The target is the urease accessory protein UreE from Lentisphaerota, or possibly one domain of it. The site is made mostly of strands and loops, with small hydrophobic patches set among charged and polar side chains, and the binder is a nanobody. All structures and binding effects described here are computed, and however reasonable they look, none has been measured.

Target sequence: MLIEKIIDLTEINDNSSSRKKDTVFLEWYELAKKVLRKTSQYGLDVGIKLPLDSRHLRDGDIIFVSDDLILTVSVNLCKCLSIIWNNPFELAKISYETGNRHAPLFISQNNERELLIPYDPIIFDLFKKQFCHVTEVESRLTRPLSSNIAAHSH

Starting nanobody: EVQLVESGGGLVEAGGSLRLSCVASGLTSLIYAMAWFRQVPGQEREFVSHINWDGGTTYYADSVKGRFTISRDNAKNAMYLQMNELKPDDTAVYYCAATIPKRQIYREPSDYHFWGQGTQVTVSS

Numbering runs sequentially along each chain and follows no antibody scheme. In the starting model, the nanobody's CDR1 rests Leu27 and Leu30 on a patch formed by target Leu9, Ile12, Ile62 and Ile70. CDR3 stretches across target Asp59, Ser74, Leu77 and Arg140 to the loop around Asn110. Each variant is made from, and compared with, the best design so far, which I call the parent.

The first variant combines P101E and I105S and is predicted to bind far worse. In the parent, Pro101 lies against target Gly60 and Ser74, while Ile105 touches target Leu77 and hydrogen-bonds through its backbone to target Arg140. The variant cannot be placed reliably, so its contacts are unknown. Trading a rigid ring for a flexible acid could unsettle CDR3, but the two replacements cannot be judged separately.

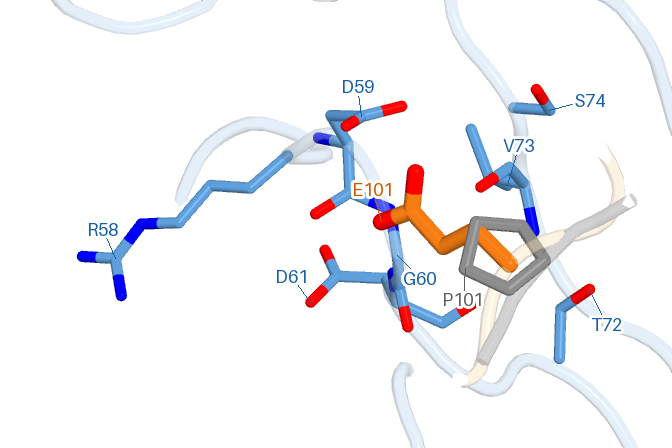
P101E overlaid on the parent's pose near target Asp59, Gly60 and Ser74, with the old side chain gray, the new one orange and target residues blue. Here and below, any dashes link polar atoms that lie close in one sampled model; some don't hold up in repeat predictions, and the text doesn't count them.

With P109S and H113N, predicted affinity falls sharply. Binder Pro109 normally sits against target Asn110, and binder His113 leans on target Asp59 and hydrogen-bonds to it. No trustworthy complex emerges with the smaller polar residues. They alter two separate footholds, and either or both could be responsible.

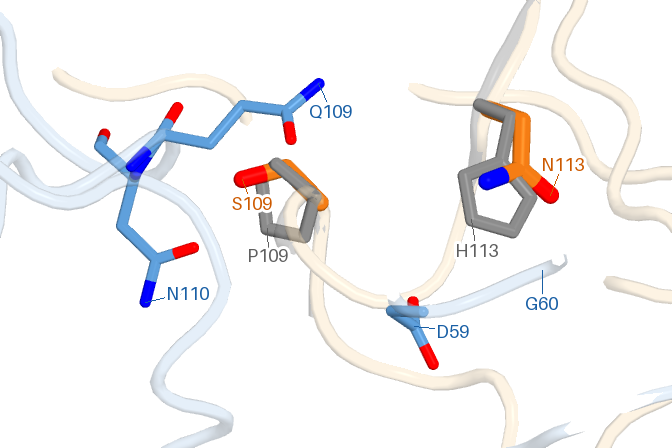
P109S and H113N superimposed on the parent's pose, with target Asp59, Gly60, Gln109 and Asn110.

I105V alone gives a much poorer predicted binder. Valine is just one carbon smaller than the isoleucine touching target Leu77, and it keeps the backbone groups available to target Arg140, yet the calculation finds no convincing arrangement. The parent's contacts do not explain so large an effect.

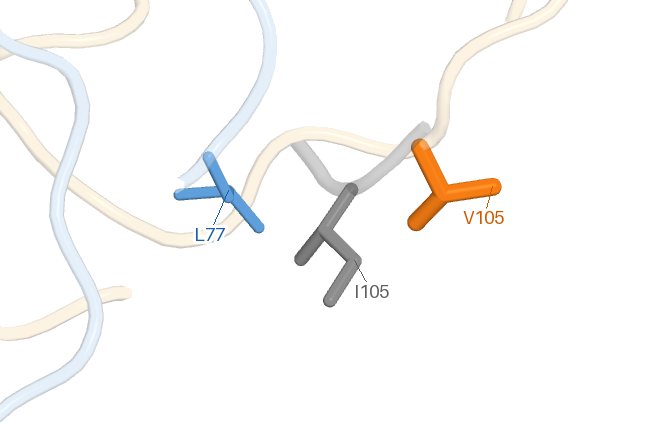
I105V placed on the parent's pose beside target Leu77.

R103W together with H113N is strongly disfavored by the calculation. Binder Arg103 forms a salt bridge with target Asp59, hydrogen-bonds to target Ser74 and lies against target Arg140 despite their like charges. Tryptophan cannot make that salt bridge, and H113N changes another partner of the same aspartate. Weaker pairing with target Asp59 is a plausible cause, though there is no dependable structure to check.

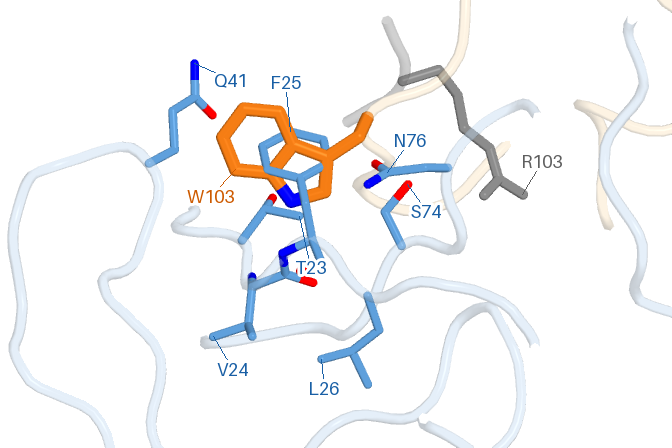
R103W overlaid on the parent's pose among target Thr23, Phe25, Gln41, Ser74 and Asn76.

For S29R, in CDR1, predicted affinity is far lower. The parent's Ser29 nestles against target Asn15, with hydrogen bonds to that residue, to the backbone of target Ser16 and, through its own backbone, to target Lys21. The variant's placement is uncertain, but a long, charged arginine probably fits badly where a small hydroxyl makes such close contacts.

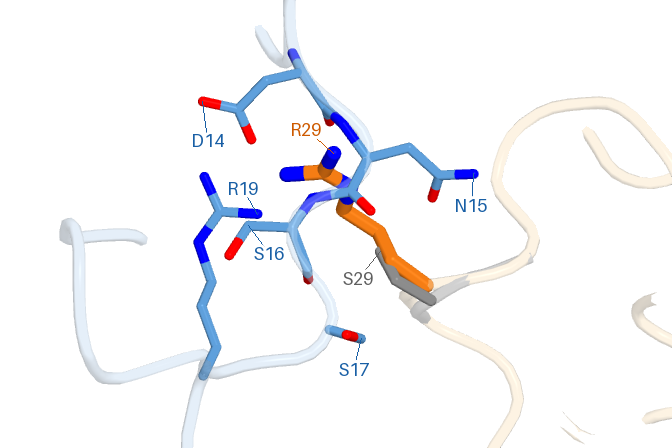
S29R set on the parent's pose beside target Asp14, Asn15, Ser16 and Arg19.

A variant carrying T28Y and R103Y is predicted to bind much worse. Binder Thr28 hydrogen-bonds to target Asn15 through both side chain and backbone, an arrangement that a bulky ring may disturb. Tyrosine at binder position 103 again removes the charge facing target Asp59. With no reliable pose and two changes at once, neither explanation is established.

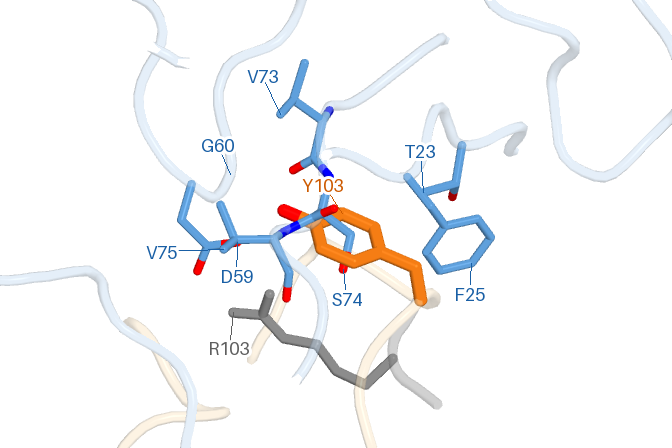
R103Y superimposed on the parent's pose, with target Phe25, Asp59, Gly60 and Ser74.

Predicted affinity rises with G55D, in CDR2. Neither glycine nor aspartate makes a lasting target contact here, so the effect appears indirect. Neighboring binder Asp54 gains a salt bridge to target Lys21, the backbone of binder Ile31 bonds to the same lysine, and framework Arg45 bonds to the backbone of target Gln109. Meanwhile, the hydrogen bonds from binder Ile105 to target Arg140 and from binder Glu108 to target Asn110 disappear. Aspartate may restrict the loop's shape or make its charge more attractive to the lysine. G55D is carried forward.

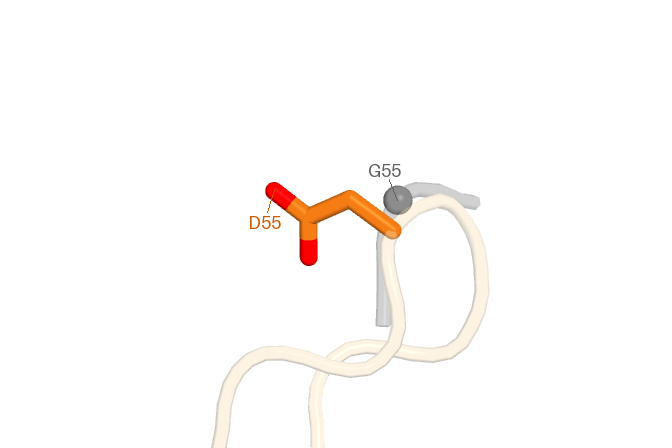
G55D, with no target residue near enough to be drawn.

Adding K102P and I105E makes a better predicted binder. In the parent, Lys102 lies on target Phe25 and Gln41, with backbone hydrogen bonds to target Thr23 and Ser74. Proline keeps the Ser74 bond and settles against target Lys21, Asp22 and Thr23. Binder Glu105 still touches target Leu77 and recovers the backbone bond to target Arg140.

Elsewhere, framework Glu44 and Arg45 engage target Asn110, while binder Gly26 and Thr28 release target Asn15. Proline may stiffen CDR3 in a suitable shape, and glutamate may suit the nearby arginine, but the credit belongs to the pair. Both join the parent.

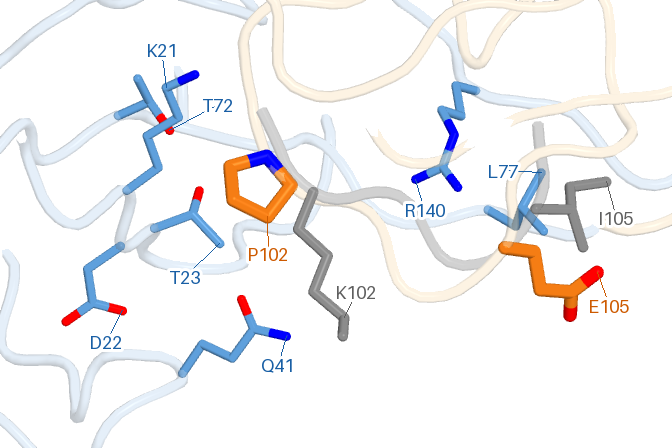
K102P and I105E with target Lys21, Asp22, Thr23, Leu77 and Arg140.

The calculation heavily disfavors L30M with Y32R. The parent's Leu30 fits against target Ile62 and Ile70, and its Tyr32 lies along target Lys21. The variant yields no credible pose. Methionine is hydrophobic but more flexible than leucine, and arginine would bring positive charge toward a lysine, so either could contribute.

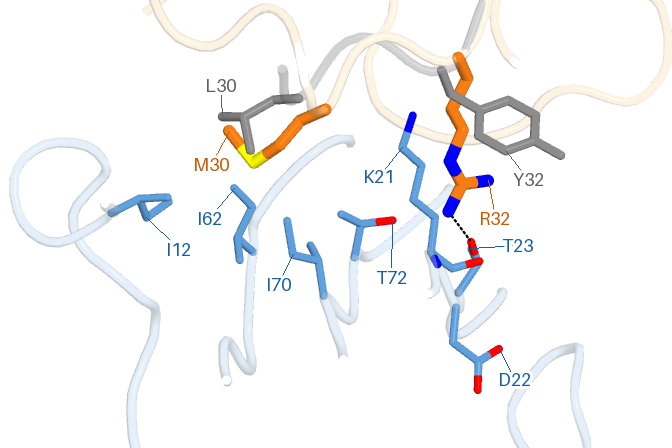
L30M and Y32R near target Ile12, Lys21, Ile62 and Ile70.

Y32W plus Q104L is predicted to bind far worse. Tryptophan still rests on target Lys21, but Leu104 only grazes target Phe25, against which the glutamine sat. CDR1 gains hydrogen bonds to target Asn15, while binder Arg45 and Tyr112 lose their backbone bonds to target Asn110 and Gln109, respectively. This suggests a shift across the whole interface. Note that putting a hydrophobic residue beside an aromatic ring does not guarantee closer packing.

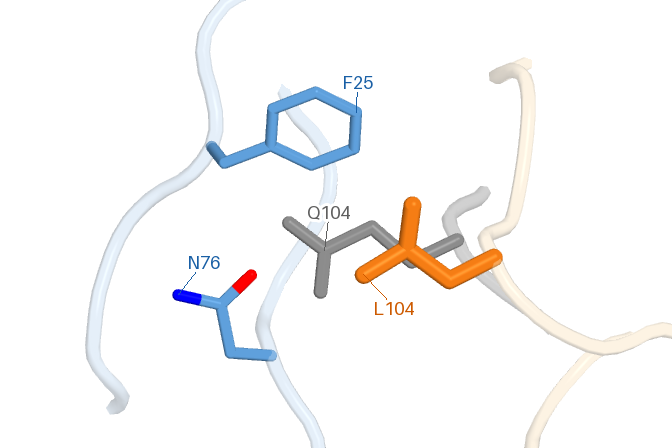
Q104L beside target Phe25 and Asn76.

When D111H is paired with H113W, predicted affinity falls steeply. Binder Asp111 had a salt bridge to target Arg140, whereas histidine finds no steady partner. Binder Trp113 retains contact with target Gly60 but lacks the hydrogen bonds that His113 made to target Asp59. Binder Glu105 picks up a salt bridge to the arginine, apparently without making up for these losses and others in CDR1 and the framework.

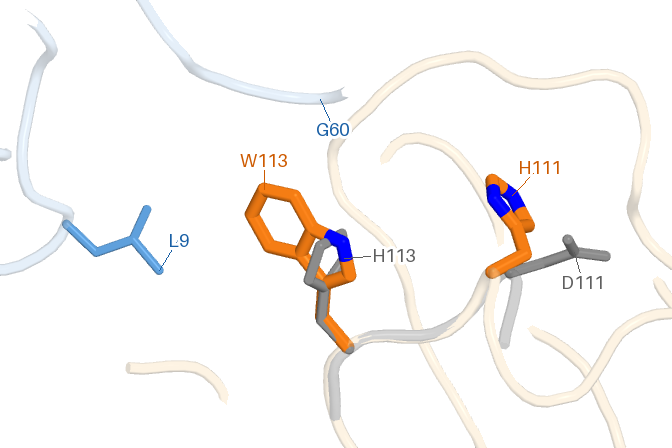
H113W and D111H with target Leu9 and Gly60, the parent overlaid on the variant's pose.

The combination of E105G and E108Y is favored by the calculation. Glycine at binder position 105 gives up the contacts with target Leu77 and Arg140. At position 108, where glutamate had no stable contact, tyrosine now lies against target Leu77 and Glu138 and hydrogen-bonds to the latter. In effect, the leucine passes from one CDR3 residue to another. Tyrosine seems suited to this mixed surface, offering a ring to the leucine and a hydroxyl to the acid, and glycine may give it room. Both replacements are kept.

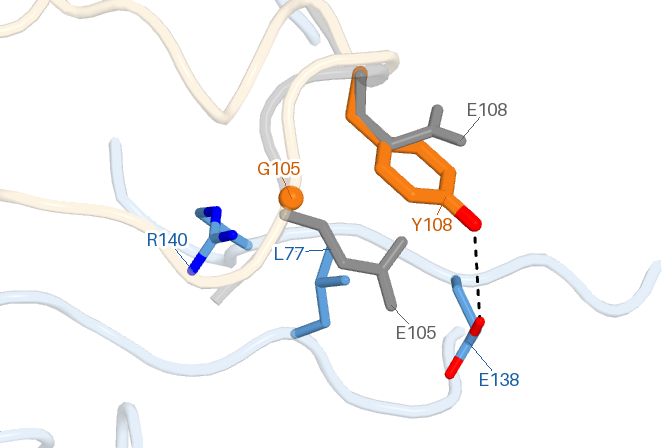
E108Y and E105G with target Leu77, Glu138 and Arg140.

S29Q with D111Q produces a far poorer predicted binder. In this parent, Ser29 hydrogen-bonds to target Asp14 and Asp111 pairs with target Arg140. The variant has no dependable pose. Lengthening the first side chain and neutralizing the second could each hurt, in line with the earlier replacements at these positions.

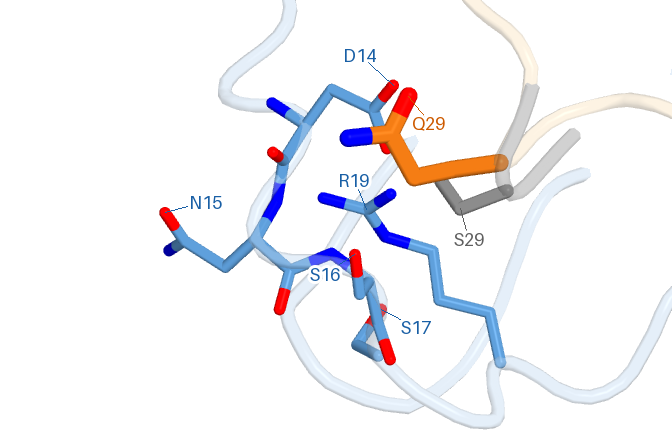
S29Q laid over the parent's pose near target Asp14, Asn15 and Arg19.

Predicted affinity is about unchanged with Y108S and S110T. Serine at binder position 108 loses target Leu77 and Glu138. Binder Thr110 stays against target Arg140 with a backbone hydrogen bond, but lacks the bond Ser110 made to target Ser139. Some framework bonds to target Asn110 also go. The contacts do not explain why this costs so little, which cautions against treating the tyrosine as essential. The parent stays.

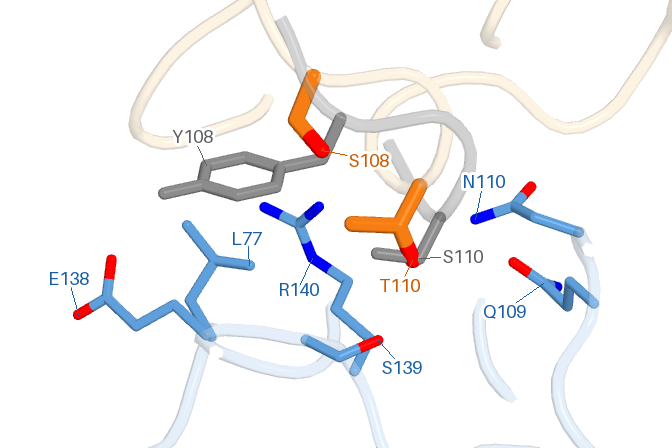
S110T and Y108S among target Leu77, Asn110, Glu138, Ser139 and Arg140.

N52D, in CDR2, is predicted to bind about as well as the parent. Neither asparagine nor aspartate holds a target contact, and framework Glu44 loses a hydrogen bond to target Asn110. Extra negative charge in this loop is evidently not enough by itself, and the replacement is not kept.

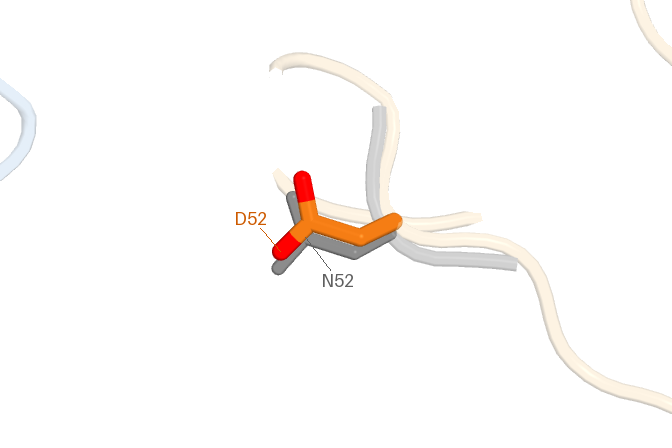
N52D, with no target residue within drawing distance.

The calculation has no real preference between the parent and a variant with Y32N and G105Y. Binder Asn32 touches target Lys21 as tyrosine did, and binder Tyr105 adds contact with target Leu77, while framework Glu44 loses its bond to target Asn110. The two effects may be small or may cancel. Neither replacement is carried forward from this variant.

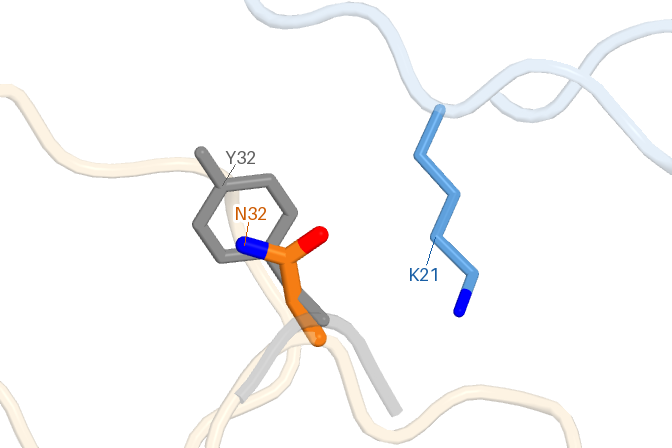
Y32N next to target Lys21.

With R103D and Y108S, predicted affinity is much lower. The parent's Arg103 pairs with target Asp59, and its Tyr108 covers target Leu77 and Glu138, but the variant cannot be positioned with any confidence. Since Y108S was tolerated alongside S110T, suspicion falls on the charge reversal, which would set an acid opposite an acid. That remains an inference, because R103D is not tested alone.

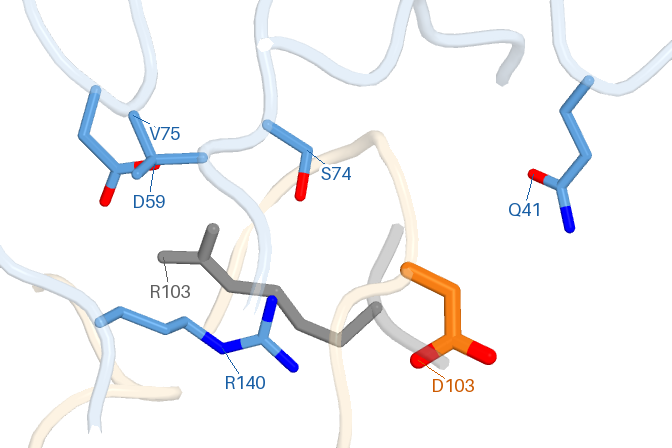
R103D overlaid on the parent's pose with target Gln41, Asp59, Ser74 and Arg140.

Y32N combined with H113Q is predicted to bind better. Binder Asn32 only brushes target Lys21, on which tyrosine rested. His113 has only a light touch on target Asp59 and Gly60 in this parent, and glutamine likewise skims those residues and target Arg143. The new hydrogen bond appears elsewhere, from binder Gln104 to target Asn76. A small adjustment of the loops may be responsible, since the replaced residues' own contacts do not explain the gain. Both are retained.

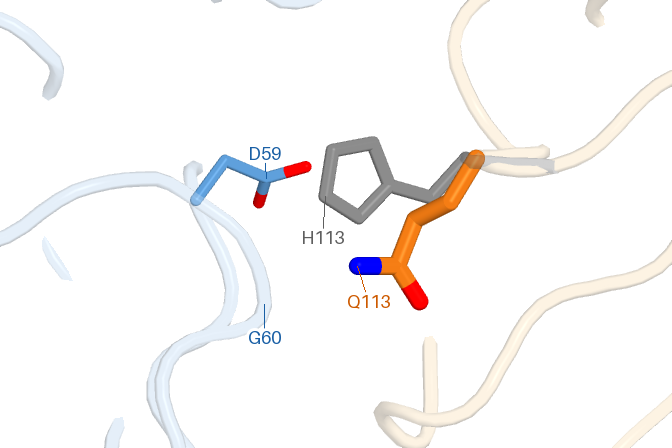
H113Q beside target Asp59 and Gly60.

That variant is the best design overall, with predicted affinity far higher than that of the starting nanobody. It carries Y32N, G55D, K102P, I105G (by way of glutamate), E108Y and H113Q.

Final nanobody: EVQLVESGGGLVEAGGSLRLSCVASGLTSLINAMAWFRQVPGQEREFVSHINWDDGTTYYADSVKGRFTISRDNAKNAMYLQMNELKPDDTAVYYCAATIPPRQGYRYPSDYQFWGQGTQVTVSS

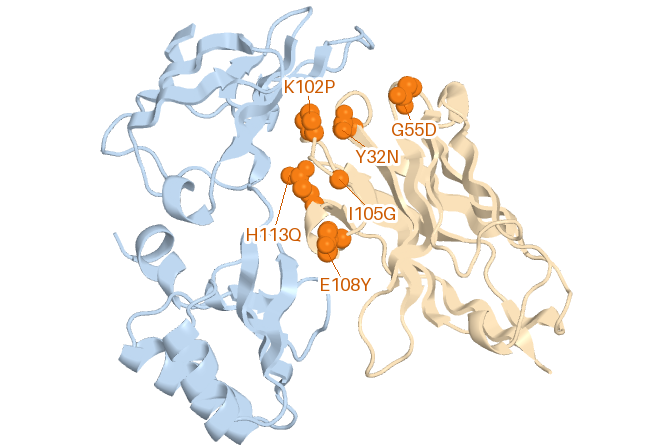
The whole final complex, with the target pale blue, the binder pale orange and side chains that differ from the start as orange spheres.

Taken together, the predictions favor a CDR3 that matches the target's charges, with binder Arg103 facing target Asp59 and binder Asp111 facing target Arg140. Every variant that replaces either is strongly disfavored, although each also carries a second change. Around them, the preferred loop has prolines at 101 and 102, against target Gly60 and the strand bearing Lys21 and Thr23. Binder Gln104 and Ser110 supply hydrogen bonds around target Asn76, Ser139 and Arg140, while binder Pro109, Tyr112, Glu44 and Arg45 hold target Gln109 and Asn110. Tyrosine at binder position 108 suits target Leu77 and Glu138 but seems dispensable, and position 105 follows no simple rule.

In CDR1, the models favor leucines at 27 and 30 on the hydrophobic patch, a small serine at 29, and backbone bonds from 29 and 31 to target Lys21. Aspartate at binder position 55 appears to help indirectly, and Asn32 and Gln113 are favored as a pair. The predictions argue against enlarging binder residue 29 or removing either CDR3 salt bridge and, more tentatively because the changes come in pairs, against arginine or tryptophan at 32 and asparagine or tryptophan at 113.